A helical surface rich in alanine offers a binder little to grip. At this site on a tetratricopeptide repeat protein from Actinomycetes, alanines lie among bulky tryptophans and polar amides, so a nanobody has to cover uneven hydrophobic patches while satisfying the polar groups it buries.

Target sequence: MPLLKKVLTDRVRLLGDEHPDTLTSRANLAAAYWQAGRTNDAIPLLKKVLTDRVRLLGDEHPNTLTSRANLAAAYWQAGRTNDAITLLKKVLTDRVRLLGDEHPDTVAAARVLGVWRAAA

Starting nanobody: QVQLVESGGGSVQAGGSLRLSCAASGYTISDYNMAWFRQAPGKGDERVAVIYLISGSTNYADSVKGRFTISQDNAKNTVYLQMNSLKPEDTALYYCASNGLSGSSGYRVNWGQGTQVTVSS

Backbone model:
Amino acid sequence: MPLLKKVLTDRVRLLGDEHPDTLTSRANLAAAYWQAGRTNDAIPLLKKVLTDRVRLLGDEHPNTLTSRANLAAAYWQAGRTNDAITLLKKVLTDRVRLLGDEHPDTVAAARVLGVWRAAA
Amino acid sequence: QVQLVESGGGSVQAGGSLRLSCAASGYTISDYNMAWFRQAPGKGDERVAVIYLISGSTNYADSVKGRFTISQDNAKNTVYLQMNSLKPEDTALYYCASNGLSGSSGYRVNWGQGTQVTVSS
């Protein structure tokens, strides 16, 4: 975790808050927090990455969809089941339209959503 | 490629115990969180236990708290589910899943095939 924080801090200073490498560093730090079970530390970082990628890349860009799925996973881990399902449904809808029903990423999202809905 | 293989299922009388194993290959489990799910006939999936392998923290469904214990053996790349005081309603297909989140690759879940647990009254 300390190394990932330093990389993020340095990239914000050297490249700016919205540079693609800065967004990746922020996403990587959030992933580390999520993996440690530190969900409350992960969510703000994931929200900022998603917000910035929607503005910079558009709502349907593959990196934006990845960011939305990551935020959904964090909400699920936090017990915010309705928020998680809402975000993952949008990811699934967009992947069906962009990649088709049988694409591995579409199938994976559908299976996760099915499990979440059954558990909610 | 990531593979998860469950073992330890079987039939047991109510009140008995079983220990399930979930062995991972193709990756080091410390990069993931591991969970046990179960699916009873005609019901949806339930996450019964999760372990956050970096911190060692655990969480349980209310239906199994105090009876089930999830644990890890990183040397064997394996996660266990100790199930005590089993009840007929614990009858289900039990499967493990690894949950990974990556800034570049995104959220992924890898699923095991499952092992059957049957609890007789």
């Amino acid at each position: 975790m300390p190394l990932l924080k330093k990389v993020l801090t340095d990239r914000v200073r050297l490249l700016g808050d919205e540079h693609p490498d800065t967004l990746t560093s922020r996403a990587n730090l959030a992933a580390a927090y999520w993996q440690a079970g530190r969900t409350n530390d992960a969510i703000p970082l994931l929200k900022k990455v998603l917000t910035d990628r929607v503005r910079l890349l558009g709502d349907e860009h593959p990196n934006t969809l990845t960011s939305r799925a990551n935020l959904a996973a964090a909400y699920w881990q936090a017990g915010r089941t309705n928020d998680a399902i809402t975000l993952l449904k949008k990811v699934l809808t967009d992947r069906v339209r962009l990649l088709g029903d049988e694409h591995p990423d579409t199938v994976a999202a559908a299976r996760v959503l099915g499990v979440w809905r059954a558990a909610a | 490629q990531v593979q998860l293989v469950e073992s330890g299922g079987g039939s047991v009388q109510a009140g008995g115990s079983l220990r399930l194993s979930c062995a991972a290959s193709g990756y080091t489990i410390s990069d993931y969180n591991m969970a046990w799910f179960r699916q009873a006939p005609g019901k949806g999936d339930e996450r019964v236990a999760v372990i956050y392998l970096i911190s060692g923290s655990t969480n349980y469904a209310d239906s199994v708290k105090g009876r089930f214990t999830i644990s890890q053996d990183n040397a064997k790349n394996t996660v266990y589910l100790q199930m005590n005081s089993l009840k007929p309603e614990d009858t289900a297909l039990y499967y493990c899943a690894s949950n990974g989140l990556s800034g570049s690759s995104g959220y992924r879940v890898n699923w095991g095939q499952g092992t059957q647990v049957t609890v007789s009254s």

All structures and binding outcomes described here were computed, and none was measured in an assay. Residues are numbered sequentially along each chain, without an antibody numbering scheme.

In the first round, I54L/N99E/S105N brought a gain in predicted affinity. In the binder's CDR2, Leu54 kept the contacts of isoleucine with target Gln35 and Ala36, reached Ala32, and added a backbone-to-backbone hydrogen bond with Gln35. In CDR3, Glu99 lay against target Trp34 as asparagine had, and Asn105 gave up a faint contact with target Thr66. Leucine plausibly fitted the helix end better, although it was not tested alone. This variant became the current lead.

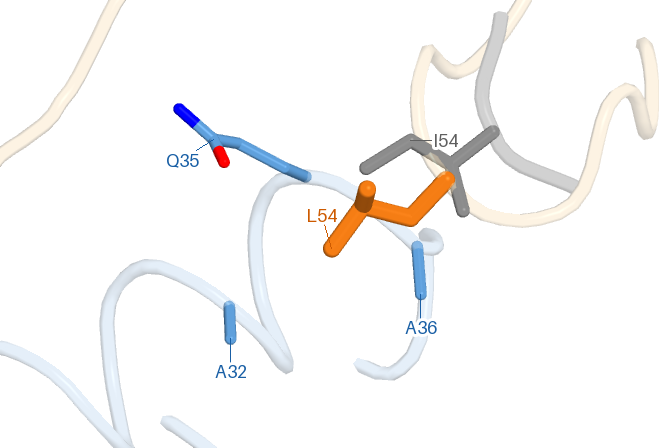
I54L beside target Ala32, Gln35 and Ala36, with the old side chain gray, the new one orange and target residues blue. These views use one predicted model apiece and draw its polar contacts as dashes; the description keeps to bonds found in a majority of the models.

The model suggested that G100R/Y107F left affinity higher than before. Binder Phe107 retained the tyrosine's packing against target Trp34, Ala73, Val112 and Trp116 and its backbone hydrogen bond to Asn70, so the hydroxyl appeared dispensable. Binder Arg100 only grazed the target, while Asn33 and Glu99 slipped off target Trp34. These contacts did not explain the gain. Both substitutions were carried forward.

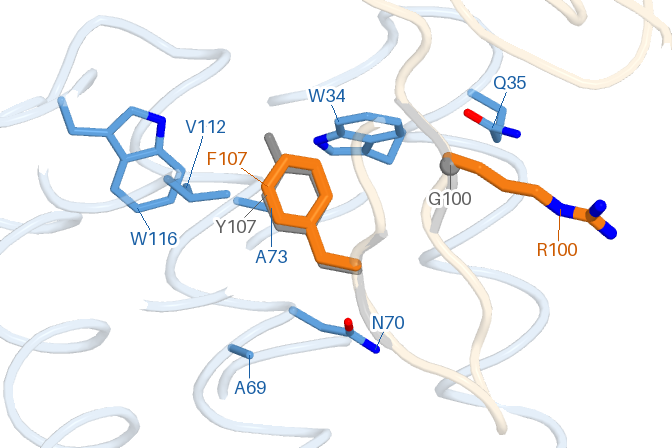
G100R/Y107F with target Trp34, Gln35, Asn70 and Trp116.

Introduced into the current lead, L53S/L101F/G106S tightened predicted binding. Binder Leu101 had touched target Ala31, Trp34 and Asn70, and the larger phenylalanine also reached Leu46 and Ala73. Binder Ser53 kept its backbone bond to target Gln35 and exchanged packing there for another hydrogen bond. Where glycine had made little contact, binder Ser106 met target Thr66 and hydrogen-bonded to Arg95. Fuller hydrophobic burial and new polar pairings may both have contributed, and all three substitutions joined the lead.

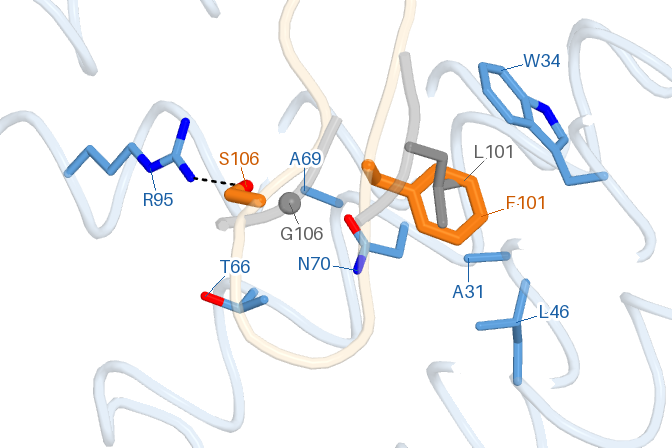
L101F/G106S with target Trp34, Leu46, Thr66 and Arg95.

The S102P/F107Y change badly hurt predicted binding and was discarded. Binder Tyr107 made much the same contacts as phenylalanine, but Pro102 lost the backbone hydrogen bond to target Asn70, and neighboring Gly103 lost its own to target Asn28. Proline lacks an amide hydrogen and restricts the backbone, which made it the likelier cause.

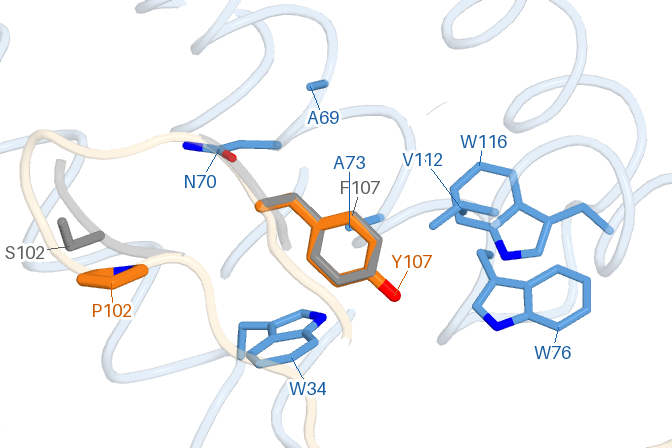
S102P/F107Y with target Trp34, Asn70, Ala73 and Trp116.

S102D/R108K/V109I rendered the nanobody a far weaker binder in the model, so the lead stood. With aspartate at binder position 102, the backbone bonds to target Asn70 and Asn28 again disappeared, although binder Asn105 found a new one to Asn70. Binder Lys108, despite its positive charge, lost the arginine's salt bridge to target Asp105. Ile109 simply took over the valine's contact with target Val112.

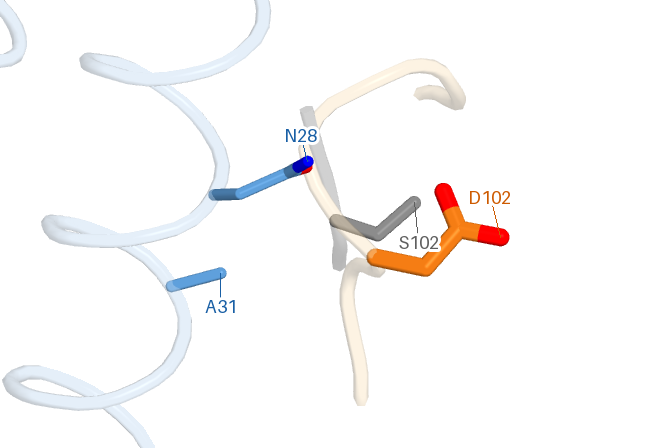
S102D beside target Asn28 and Ala31.

The predicted effect of S53L/S104N/F107K was sharply reduced engagement relative to the current lead, which was retained. No reliable bound arrangement emerged, so new contacts could not be read. Binder Phe107 had sat among target tryptophans and alanines, where burying a charged lysine would probably be costly, though the other substitutions may have contributed.

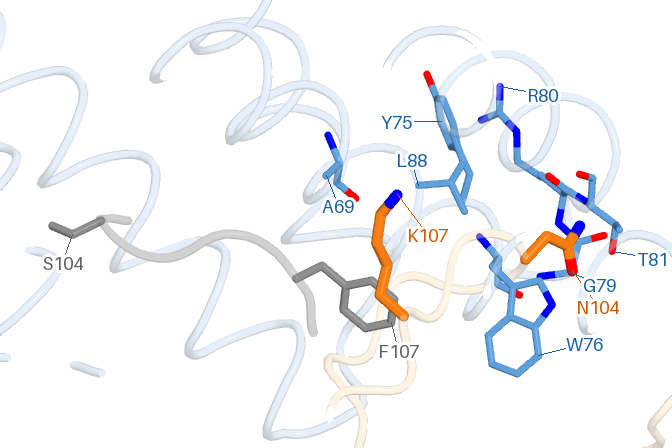
S104N/F107K laid onto the earlier design's pose, with target Ala69, Tyr75 and Trp76.

As a result of L54R/R100P/F101W, much predicted affinity was lost, and the variant was dropped. The model could not place it with confidence. In the binder's CDR3, tryptophan may have been too large for the space Phe101 filled, or Pro100 may have distorted the loop. This round could not separate those possibilities from an effect of Arg54.

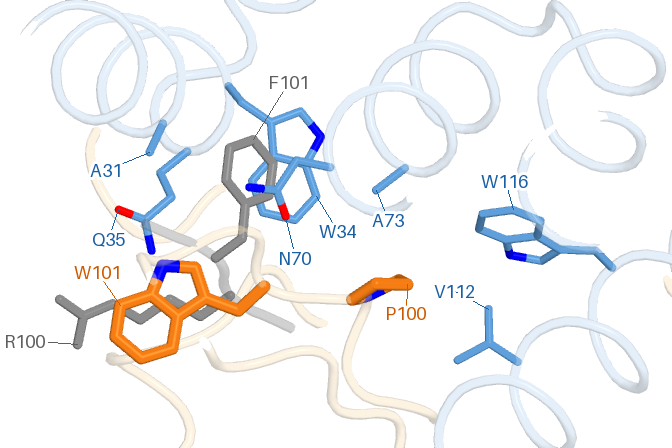
R100P/F101W with target Ala31, Trp34, Gln35 and Asn70.

According to the model, Y52R/L54R left affinity far below that of the lead and was not kept. Binder Tyr52 had covered target Ala36, Gly37 and Gln77, whereas arginine held only Gln77, albeit with a hydrogen bond. Binder Arg54 preserved the leucine's contacts, but the intervening Ser53 lost its hydrogen bonds to target Gln35. Two long, charged side chains seemed to have unsettled the residue between them.

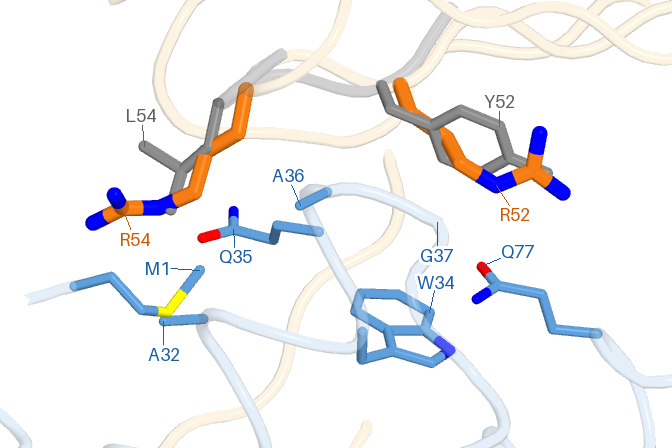
Y52R/L54R with target Gln35, Ala36, Gly37 and Gln77.

Built into the current lead, S102I/S106E greatly loosened modelled binding and was set aside. Binder Glu106 looked attractive locally, forming a salt bridge with target Arg95 and a hydrogen bond with Thr66. However, binder Ile102 lost its hold on target Asn70, Gly103 released target Asn28, and Phe107 came off target Trp34. The new charge pair apparently could not pay for disturbing the rest of the loop.

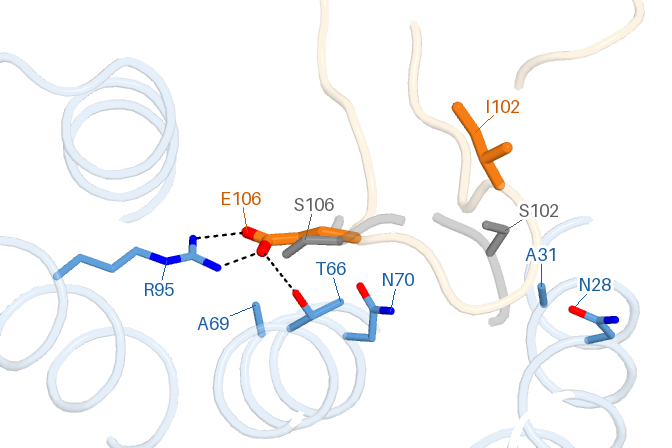
S102I/S106E with target Asn28, Thr66, Asn70 and Arg95.

The S53R/S104K/F107Y change was roughly neutral for predicted binding and did not displace the lead. Binder Arg53 maintained the hydrogen bonds to target Gln35, and Lys104 settled against target Thr24, while binder Asp31 lost its backbone bond to Gln35. Tyr107 kept most of the phenylalanine's contacts. Its tolerance here strengthened the inference that proline had caused the loss with S102P/F107Y.

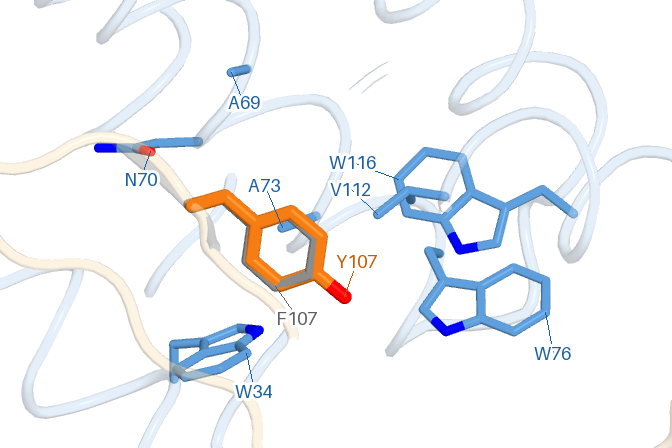
F107Y among target Trp34, Asn70, Ala73 and Trp116.

Y32E/Y52K/N105D made the nanobody much less potent in the prediction and was rejected. Binder Glu32 lost a marginal contact with target Gln35, while Lys52 and Asp105 of the binder touched the same residues as their predecessors. Elsewhere, binder Ser53 lost a hydrogen bond to target Gln35, and Arg108 left target Ala108. Such modest changes only partly explained so large a drop.

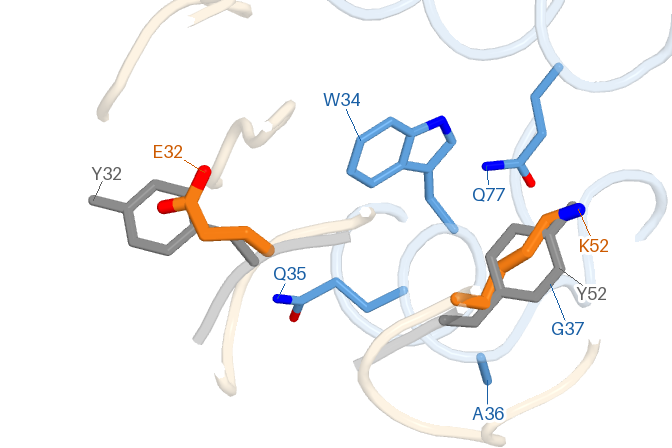
Y32E/Y52K with target Gln35, Ala36, Gly37 and Gln77.

With N33H/L54N/F101H, computed target engagement fell far below that of the lead, which stayed in place. There was no trustworthy complex to inspect. Binder Asn33 had rested on target Trp34, and Leu54 and Phe101 had covered alanine-rich patches. Polar replacements for those two hydrophobic side chains would be expected to gain less from burial.

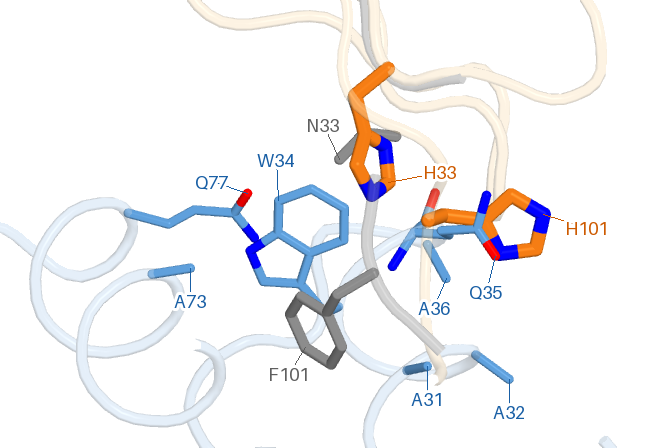
N33H/F101H superimposed on the earlier design's pose, with target Ala31, Trp34, Gln35 and Ala73.

F101V/F107I resulted in a large loss of predicted affinity and was not adopted. The binding mode became uncertain even though both new side chains were hydrophobic. The binder's two phenylalanines had each contacted target Trp34 and Ala73, and smaller, beta-branched residues probably lacked the reach and flat faces to replace them.

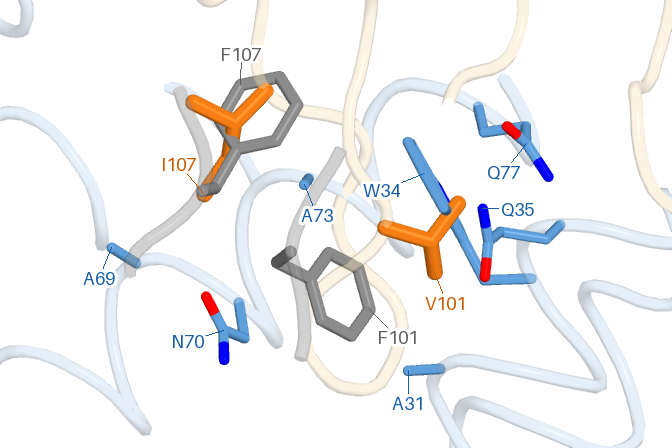
F101V/F107I laid onto the earlier design's pose, with target Trp34, Asn70 and Ala73.

The model indicated that S53T/S55T lowered affinity, though less drastically, and the serines were retained. Binder Thr55 still hydrogen-bonded to the backbone of target Ala36. Thr53 kept a hydrogen bond to target Gln35, but both it and Leu54 lost their backbone pairing with that residue. The added methyl groups may have shifted CDR2, and new Gln35 contacts from binder Ser30 and Asn33 evidently did not compensate.

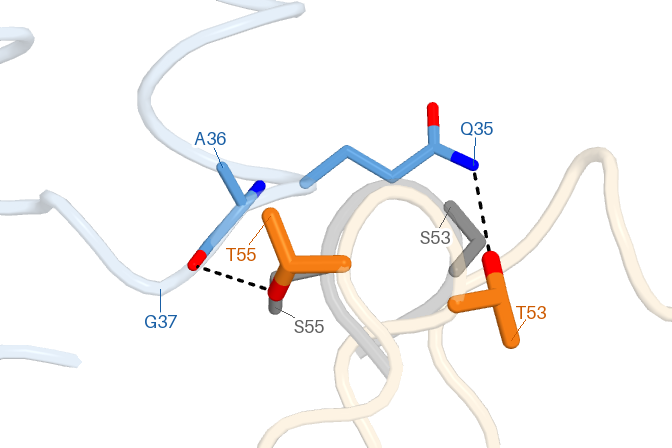
S53T/S55T beside target Gln35, Ala36 and Gly37.

Placed in the current lead, E99P/S106L/R108N severely weakened predicted binding and was abandoned. No dependable pose was found. The replaced binder residues had supplied packing on target Trp34, a hydrogen bond to Arg95 and a salt bridge to Asp105, respectively. Removing those polar partners, constraining CDR3 with proline, or both could have been responsible.

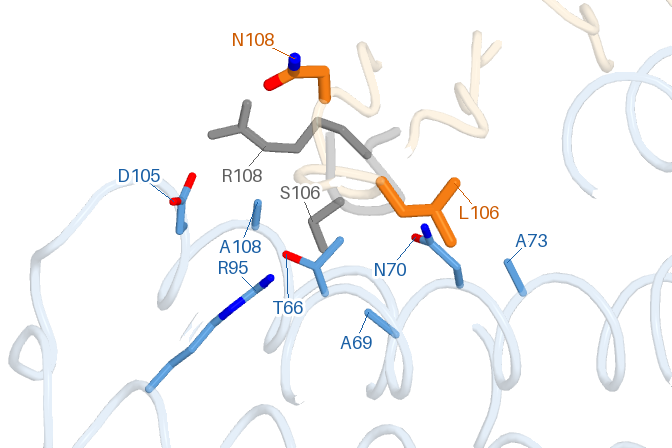
S106L/R108N superimposed on the earlier design's pose, with target Thr66, Arg95 and Asp105.

The best design overall came from the third round and carried L53S/I54L/N99E/G100R/L101F/S105N/G106S/Y107F. It was predicted to bind far better than the starting nanobody, with a confidently modelled interface.

Final sequence: QVQLVESGGGSVQAGGSLRLSCAASGYTISDYNMAWFRQAPGKGDERVAVIYSLSGSTNYADSVKGRFTISQDNAKNTVYLQMNSLKPEDTALYYCASERFSGSNSFRVNWGQGTQVTVSS

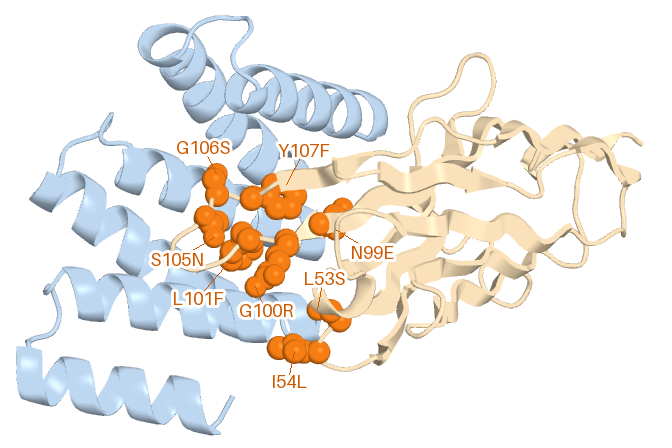
The whole final complex, with the target pale blue, the binder pale orange and side chains that differ from the start as orange spheres.

For this target, the predictions favored aromatic rings at binder positions 101 and 107, set against target Trp34 and Ala73: phenylalanine at 101, and phenylalanine or tyrosine at 107. Between them, they favored Ser102 and Gly103, whose backbones bonded to target Asn70 and Asn28. Binder Ser106 and Arg108 supplied polar partners for target Arg95 and Asp105, while framework Phe37, Asp45 and Trp111 covered target Val115. In CDR2, the preferred arrangement combined Tyr52, Leu54 and a residue at 53 that preserved backbone pairing with target Gln35, as serine and arginine did.

Because substitutions came in groups, individual preferences remained inferences. The predictions argued against replacing binder Ser102, putting smaller aliphatic or strongly polar side chains in place of the two phenylalanines, exchanging Tyr52 for a positive charge, and introducing proline into CDR3.